The target is a bacterial DUF4019 domain-containing protein, and the sequence used here may represent a single domain of it: MTPAESRSYALDMFQQNPELYSEAHRRAILDGKVELGMAPFAARLAGGAFQYRVVADPAVWPEHSDPLKVMWRQSVQPDASEITMVFRNATQFGGAVPVTFRVDFERGAAWRIAVLNQ

The site consists mostly of β-strands and adjoining loops, where charged side chains lie among hydrophobic ones. The binder is an antibody Fv, numbered sequentially along each chain, with the starting sequence: VH: QVQLVQSGAEVKKPGASVKVSCKASGYTFTDYFMHWVRQAPGQGLEWMGRIRPVNGQAKYAPRLQDRVTMTRDTSTSTVYMELSSLRSEDTAVYYCARGLEYTPNSEAVWGQGTTVTVSS VL: DVVMTQSPLSLPVTLGQPASISCKSSQSLDDDLGGDFFNWFQQRPGQSPRRLIYKISDRESGVPDRFSGSGSGTDFTLKISRVEAEDVGVYYCMQGLHHPDTFGQGTRLEIK

Folding the sequences together gives this model.
């Protein structure tokens, strides 16, 4: 997805579900940045996500549940699912070179952003 | 300049509670988790938990989960750690710390420590 | 909890000589998605801790290059190439991959 397509898609999502995105998070997403506190699907809108791991809460989800559905649910009804997403983009830290980083989520919120050595 | 300033020393009796404050300055308070770490006299460091200041969500070390509560006041950029049912082994220096989860361009910063003495 | 075991616990060193501190974790700190959630802290006498090394080997700003970190899996090492008087203190390893965060018991470095 191109940067222009990603921005257009994000604006659509804000319009369809305005209650799911704070003004600060909308600004960050449009700047291509993940911030602490974002839900996994909101963070994904910042762009550059290419890998994830979802350990779905077994009290809520059957085995082999669709990881995209698990991530979306965190936006509306967080559970004990553990989610990690890996991103590569040039926008998170403002440099000229893309940086690879991971984001860890608990109870539907980003709590750690860590640059990876690649 | 990032700075964490903690409340003063406390002397408590067993069974009481203590609430230590940590006032943050020099950065956007709601952007970073705040951790609490304690150190008993002559002993090592023990991680107590962390709090997310934007919404007050906290996660505690399992050994302390029943007795520790972390809260914050975003209007004063201050976090609080409250430890209840104090015992003599809770005698320690209590530190707040930012940046232990290492976000890029974000150095780890520690408060000056608050001595809590629990004695009968 | 992940137990972090440091050795030695007491490390007397002659000024100008190298020092090496080992930290072993009871569980692997490798992760398929990366992260290297392993740190070294220094606590000088009477002071708050400060971070020296994060991501196993990255020096915090202002840390001299005589400090280096290495390791993977369960085995990690902090080295000081030439010990100086200001290096006196207690050194702690810490892991941040497996909840709860845990520290090693500390290594006390002294000048003999």
């Amino acid at each position: 997805m191109t940067p222009a397509e990603s921005r257009s898609y994000a604006l659509d999502m804000f319009q369809q579900n305005p209650e799911l995105y704070s003004e600060a998070h909308r600004r960050a997403i449009l700047d291509g940045k993940v911030e602490l506190g974002m839900a996994p699907f909101a963070a994904r809108l910042a762009g550059g996500a290419f890998q994830y791991r979802v350990v779905a809460d077994p009290a809520v989800w059957p085995e082999h549940s669709d990881p995209l559905k698990v991530m979306w649910r965190q936006s509306v009804q967080p559970d004990a699912s553990e989610i990690t997403m890996v991103f590569r983009n040039a926008t998170q830290f403002g440099g000229a070179v893309p940086v690879t980083f991971r984001v860890d989520f608990e109870r539907g919120a980003a709590w750690r952003i860590a640059v990876l050595n690649q | 300049q990032v700075q964490l300033v903690q409340s003063g020393a406390e002397v408590k009796k067993p069974g009481a509670s203590v609430k230590v404050s940590c006032k943050a300055s020099g950065y956007t308070f709601t952007d970073y988790f705040m951790h609490w770490v304690r150190q008993a006299p002559g002993q090592g460091l023990e991680w107590m938990g962390r709090i997310r200041p934007v919404n007050g969500q906290a996660k505690y070390a399992p050994r302390l989960q029943d007795r520790v509560t972390m809260t914050r006041d975003t209007s004063t950029s201050t976090v609080y750690m409250e430890l209840s049912s104090l015992r003599s082994e809770d005698t320690a220096v209590y530190y707040c710390a930012r940046g232990l989860e290492y976000t890029p361009n974000s150095e780890a910063v520690w408060g000056q420590g608050t001595t809590v003495t629990v004695s009968s | 909890d992940v137990v972090m075991t440091q050795s030695p616990l007491s490390l007397p060193v002659t000024l100008g000589q190298p020092a090496s501190i080992s930290c072993k974790s009871s569980q692997s700190l490798d992760d398929d998605l990366g992260g290297d959630f392993f740190n070294w802290f220094q606590q000088r006498p009477g002071q708050s801790p400060r971070r020296l090394i994060y991501k196993i080997s990255d020096r915090e700003s202002g840390v001299p290059d005589r400090f280096s970190g290495s390791g993977s899996g369960t085995d990690f090492t902090l080295k000081i190439s030439r010990v100086e008087a200001e290096d006196v203190g207690v050194y702690y390893c810490m892991q941040g991959l497996h909840h709860p965060d845990t520290f090693g018991q500390g290594t006390r470095l002294e000048i003999k």

All structures and effects described here come from computation, not measurement. Each trial makes one replacement in the working design, the best variant up to that point.

The first trial is light-chain Gly96→Glu, in CDR-L3, where the glycine backbone hydrogen-bonds to target Arg112. The variant's predicted affinity increases, and it becomes the working design. The backbone bond persists, while heavy-chain Arg52 and Tyr102 gain packing against target Leu36 and Val115, respectively, and heavy-chain Glu101 leaves target Arg112. A carboxylate may suit this arginine-rich surface, although no salt bridge appears.

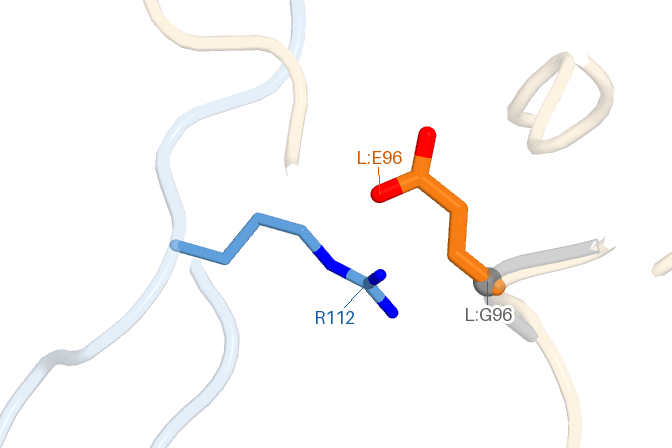
Light-chain Gly96→Glu beside target Arg112, with the old residue in gray, the new in orange and the target in blue. The close-ups each come from a single predicted structure, whose polar contacts are dashed; only those that persist from model to model count as bonds in the text.

Light-chain Leu33→Glu alters a CDR-L1 residue lying across target Gln51, Arg53, Thr84 and Val86. Once it is introduced, the antibody is predicted to bind far more weakly, so leucine stays. The variant cannot be placed reliably on the target. Losing nonpolar packing and partly burying a charge probably outweigh any attraction to target Arg53.

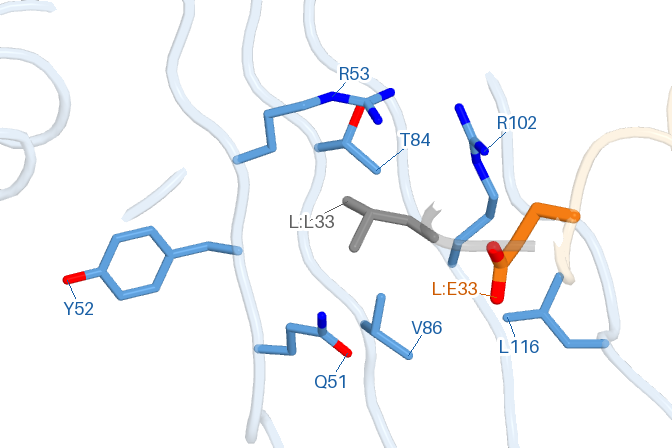
Light-chain Leu33→Glu, overlaid on the working design's pose, near target Gln51, Arg53, Thr84 and Val86.

Light-chain Leu33→Tyr offers the same patch an aromatic ring. This variant is modelled as a far worse binder than the working design and is discarded. Its binding mode is also uncertain, but together the two replacements suggest that the patch prefers a nonpolar side chain of moderate size.

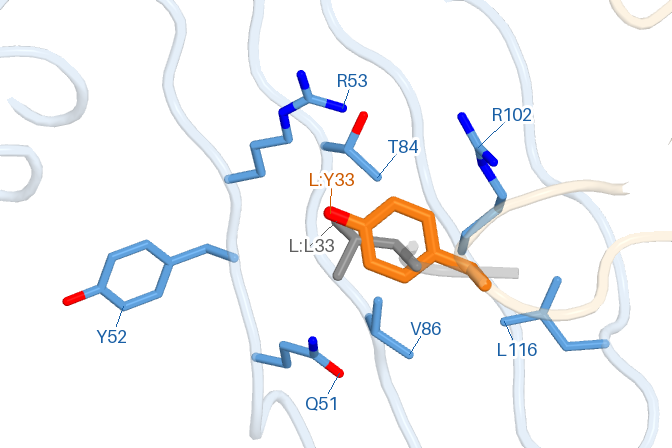
Light-chain Leu33→Tyr near target Gln51, Arg53, Thr84 and Val86.

Light-chain Phe37→Tyr adds a hydroxyl to a CDR-L1 ring that rests against target Arg102, Arg112 and Ala114. The replacement is a predicted setback for binding and is not kept. Tyrosine hydrogen-bonds to target Arg102 and Asp104 but no longer packs against Ala114, and the heavy-chain packing gained in the first trial disappears. The new bonds may not repay the cost of desolvating the hydroxyl and disturbing the fit.

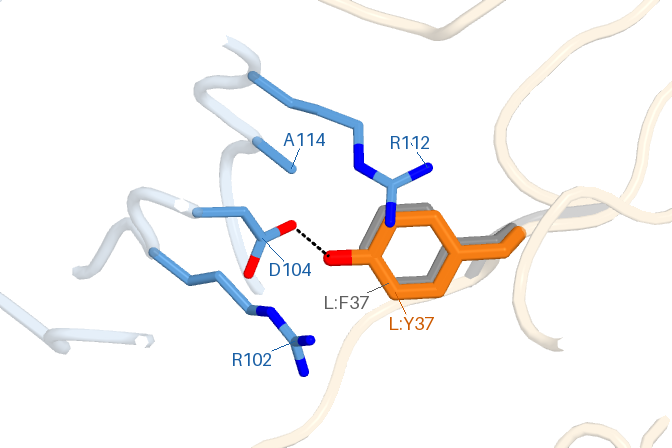
Light-chain Phe37→Tyr among target Arg102, Asp104, Arg112 and Ala114.

Heavy-chain Phe33→Val shrinks a CDR-H1 side chain that touches target Trp111. Computed affinity rises, and valine is carried forward. It still meets the tryptophan, and heavy-chain Arg52 shifts from target Leu36 onto Trp111 as well. The smaller residue plausibly leaves room for its neighbour to settle against the indole.

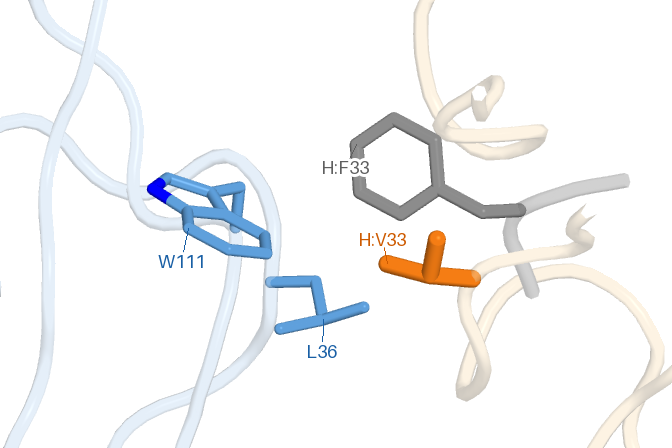
Heavy-chain Phe33→Val beside target Leu36 and Trp111.

Light-chain Phe37→Glu puts an acid in place of the ring lying against target Arg102, Arg112 and Ala114. The antibody becomes a much weaker binder in the prediction, and phenylalanine is retained. No dependable arrangement of the complex emerges. Taken with the tyrosine result, this suggests that a wholly nonpolar ring suits these arginines and the alanine better than a polar partner does.

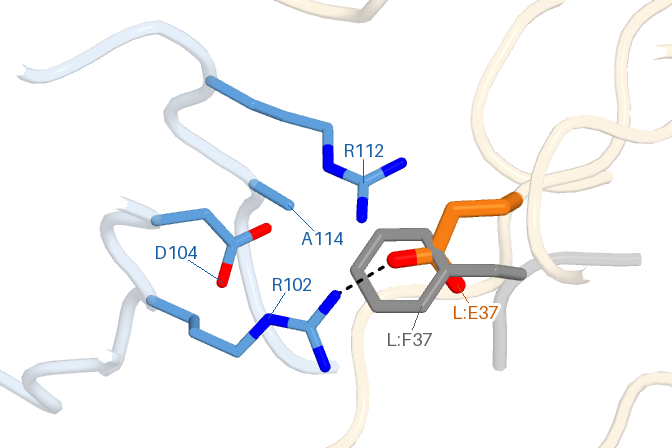
Light-chain Phe37→Glu among target Arg102, Asp104, Arg112 and Ala114.

Heavy-chain Val54→Glu changes a CDR-H2 residue that only grazes target Leu36 and Gly37. In the model, the variant looks neither better nor worse than the working design, which keeps valine. Glutamate packs against both loop residues and hydrogen-bonds to the glycine backbone, gains that the desolvation of its charge may cancel.

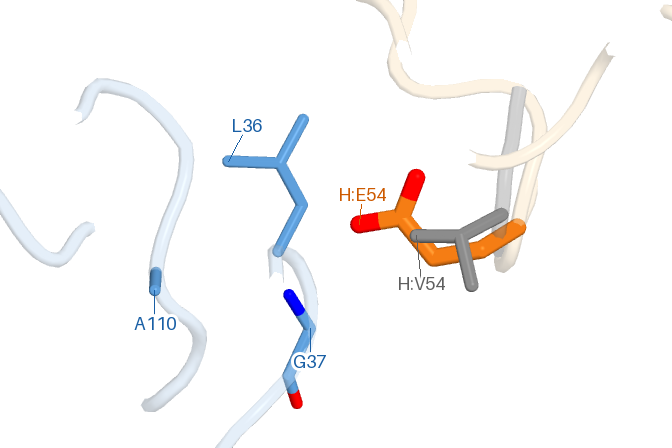
Heavy-chain Val54→Glu near target Leu36, Gly37 and Ala110.

Light-chain Glu96→Trp revisits the position whose backbone bonds to target Arg112. It is a large setback for predicted binding, so glutamate remains. Tryptophan preserves that bond and packs against target Arg112 and Ala114, and some heavy-chain contacts form elsewhere. However, heavy-chain Arg50 loses its salt bridge to target Glu106, heavy-chain Arg52 leaves target Trp111, and light-chain Lys55 loses its bond to the target Val115 backbone. The bulky ring probably gains local contact by displacing the wider interface.

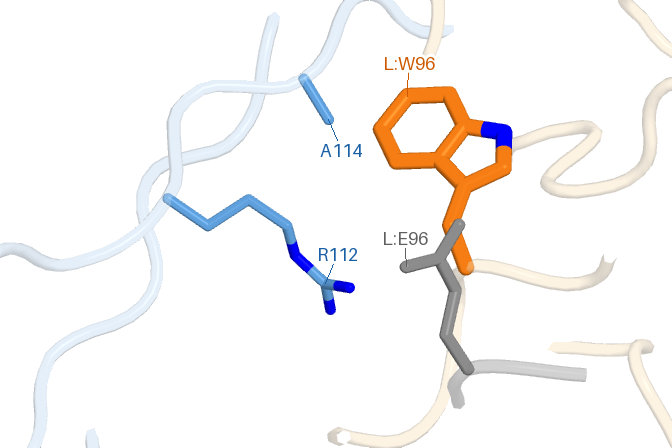
Light-chain Glu96→Trp beside target Arg112 and Ala114.

Heavy-chain Thr103→Met lengthens a CDR-H3 residue that contacts target Phe93 and Ile113. Predicted affinity is maintained, and the working design is unchanged. Methionine holds only the isoleucine contact, so its extra hydrophobic length apparently finds little to fill.

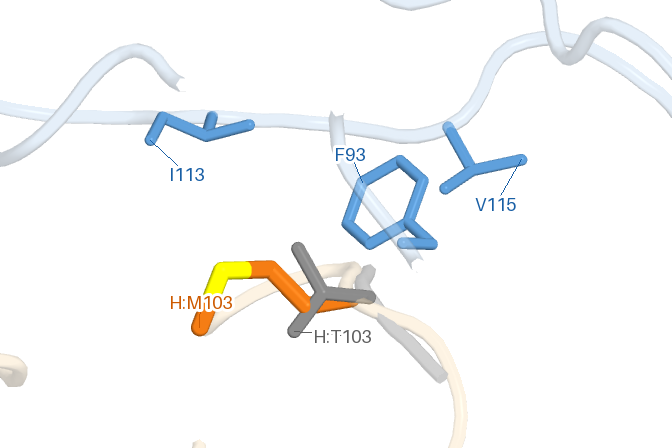
Heavy-chain Thr103→Met near target Phe93, Ile113 and Val115.

Heavy-chain Thr103→Asp brings a charge to the same hydrophobic pair. With it, the antibody is expected to bind neither more tightly nor more weakly, and threonine stays. Aspartate merely brushes target Phe93 and Val115, which implies that side-chain packing here contributes little.

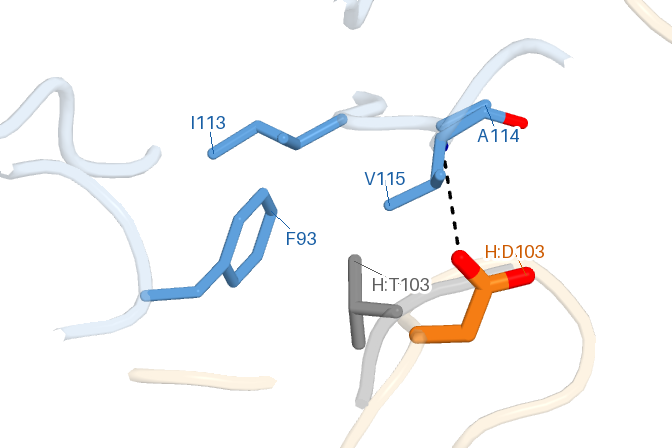
Heavy-chain Thr103→Asp near target Phe93, Ile113, Ala114 and Val115.

Heavy-chain Tyr102→Phe removes the hydroxyl from a CDR-H3 residue that lies against target Ala114 and shares a backbone-to-backbone hydrogen bond with target Val115. The modelled variant binds about as well as the working design and is not adopted. The alanine contact survives while the backbone bond drops out, suggesting that neither that bond nor the hydroxyl is essential.

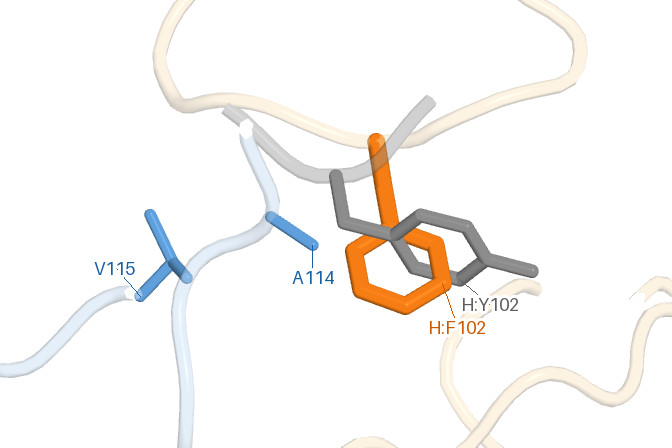
Heavy-chain Tyr102→Phe beside target Ala114 and Val115.

Heavy-chain Arg52→Leu replaces a CDR-H2 residue now resting on target Ala109 and Trp111. This is a predicted improvement for binding, and leucine enters the working design. It contacts target Leu36 and Trp111 together, while heavy-chain Gln57 and the backbone of heavy-chain Ala58 gain hydrogen bonds to target Arg107. A compact, uncharged side chain probably fits this hydrophobic patch better and may let the rest of the loop approach.

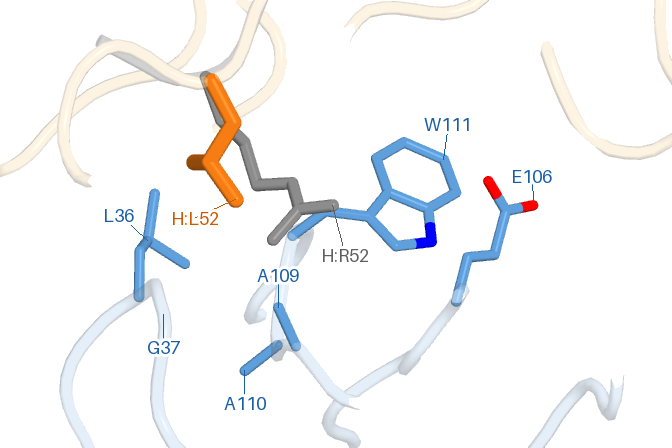
Heavy-chain Arg52→Leu near target Leu36, Ala109 and Trp111.

Heavy-chain Tyr102→Val takes the whole ring from the residue that meets target Ala114 and Val115. Computed affinity is essentially unchanged, and tyrosine is kept. Valine makes only marginal contact with target Ile113, Ala114 and Val115. Heavy-chain Thr103 loses target Phe93, while heavy-chain Glu101 regains target Arg112, so the loop may compensate by adjusting.

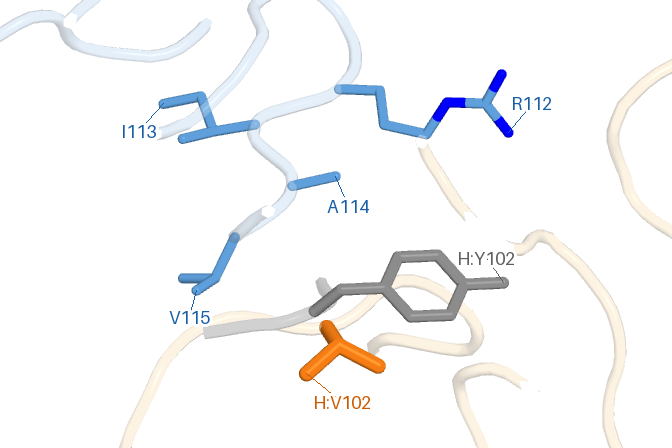
Heavy-chain Tyr102→Val along target Arg112, Ile113, Ala114 and Val115.

Heavy-chain Glu101→Asp shortens a CDR-H3 acid that just reaches target Ile113. The antibody is predicted to become neither a tighter nor a weaker binder, so glutamate stays. Aspartate has no persistent target contact, and there was probably little to lose.

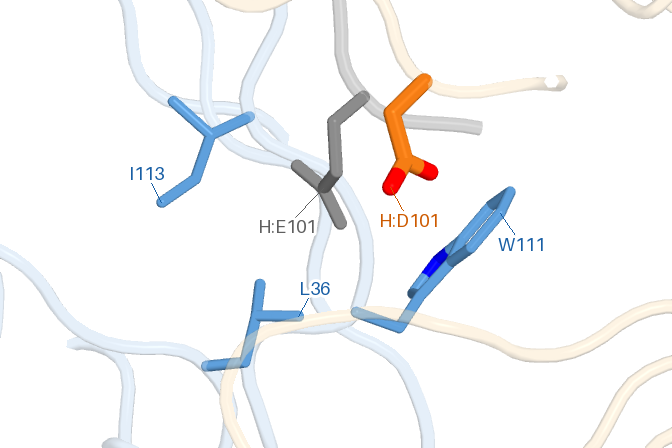
Heavy-chain Glu101→Asp near target Leu36, Trp111 and Ile113.

Heavy-chain Pro104→Ser exchanges a rigid CDR-H3 residue, set against target Phe93 and Val115, for a small polar one. The variant looks equivalent in predicted binding and is not taken forward. Serine keeps both contacts, heavy-chain Tyr102 loses its backbone bond, heavy-chain Thr103 loses its packing, and heavy-chain Glu101 meets target Arg112. The loop seems to have several comparable arrangements.

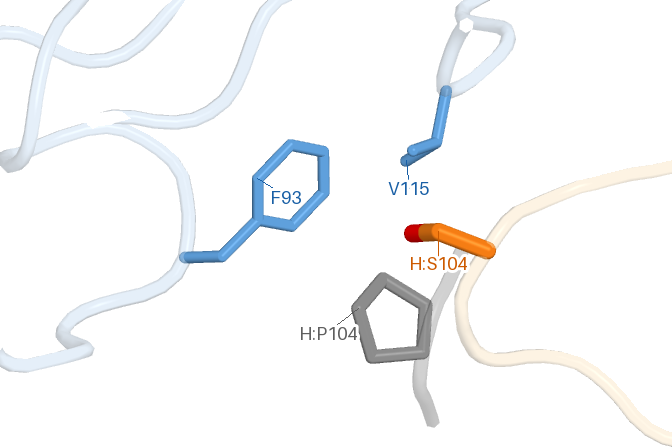
Heavy-chain Pro104→Ser beside target Phe93 and Val115.

Light-chain Asp58→Glu extends a CDR-L2 residue in glancing contact with target Asn117. The change is computed to be neutral for binding, and aspartate remains. Glutamate touches the asparagine just as lightly, consistent with a peripheral position.

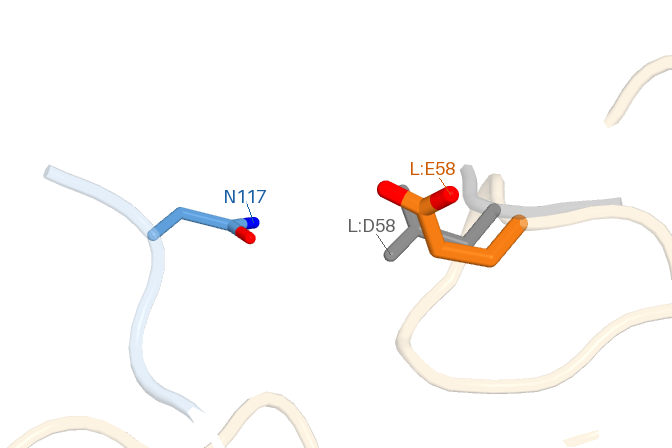
Light-chain Asp58→Glu near target Asn117.

Light-chain Asp32→Glu lengthens a CDR-L1 acid that skims target Arg53. Predicted affinity holds steady, and the working design stands. The contact remains slight, perhaps because light-chain Asp31 already pairs with that arginine.

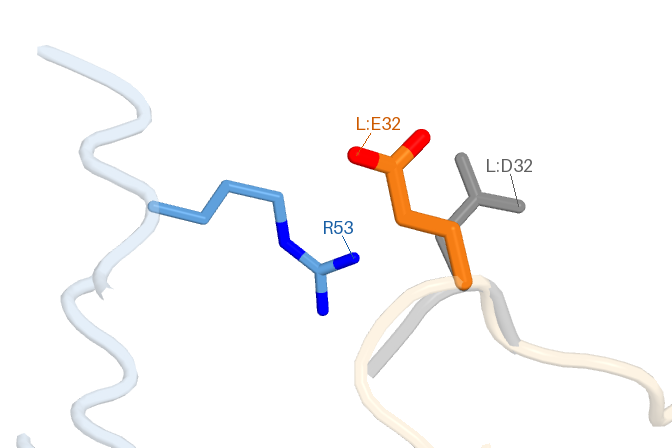
Light-chain Asp32→Glu near target Arg53.

The best design of the series combines light-chain Gly96→Glu with heavy-chain Phe33→Val and Arg52→Leu. It is predicted to bind far better than the starting antibody, through a confidently modelled interface, and its sequence is: VH: QVQLVQSGAEVKKPGASVKVSCKASGYTFTDYVMHWVRQAPGQGLEWMGRILPVNGQAKYAPRLQDRVTMTRDTSTSTVYMELSSLRSEDTAVYYCARGLEYTPNSEAVWGQGTTVTVSS VL: DVVMTQSPLSLPVTLGQPASISCKSSQSLDDDLGGDFFNWFQQRPGQSPRRLIYKISDRESGVPDRFSGSGSGTDFTLKISRVEAEDVGVYYCMQELHHPDTFGQGTRLEIK

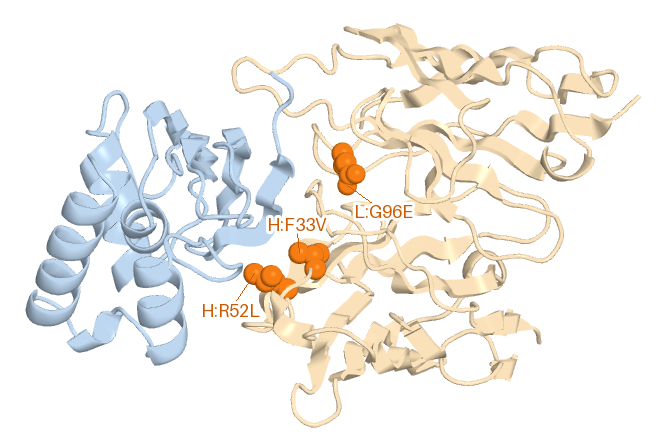
The final complex, with the target in pale blue, the antibody in pale orange and the replaced side chains as orange spheres.

On this target, the predictions favor closely fitted nonpolar side chains surrounded by complementary charges. The clearest preferences are for light-chain Leu33 over target Thr84 and Val86, and for light-chain Phe37 against target Arg102, Arg112 and Ala114. Glutamate is preferred at light-chain position 96, beside target Arg112. Near target Trp111, modest aliphatic residues are favored at heavy-chain positions 33 and 52, although only the leucine remains a clear contact in the final model. Salt bridges join light-chain Asp31 to target Arg53 and Arg102, and heavy-chain Arg50 and Lys59 to target Glu106, but no trial tests their importance.

Heavy-chain positions 54 and 101 to 104, and light-chain positions 32 and 58, accept the replacements tried without predicted benefit. The predictions disfavor glutamate or tyrosine at light-chain positions 33 and 37, and tryptophan at light-chain position 96. A nearby opposite charge, an added hydrogen bond or a larger contact surface does not by itself improve modelled binding, and each is best weighed against the packing it disturbs.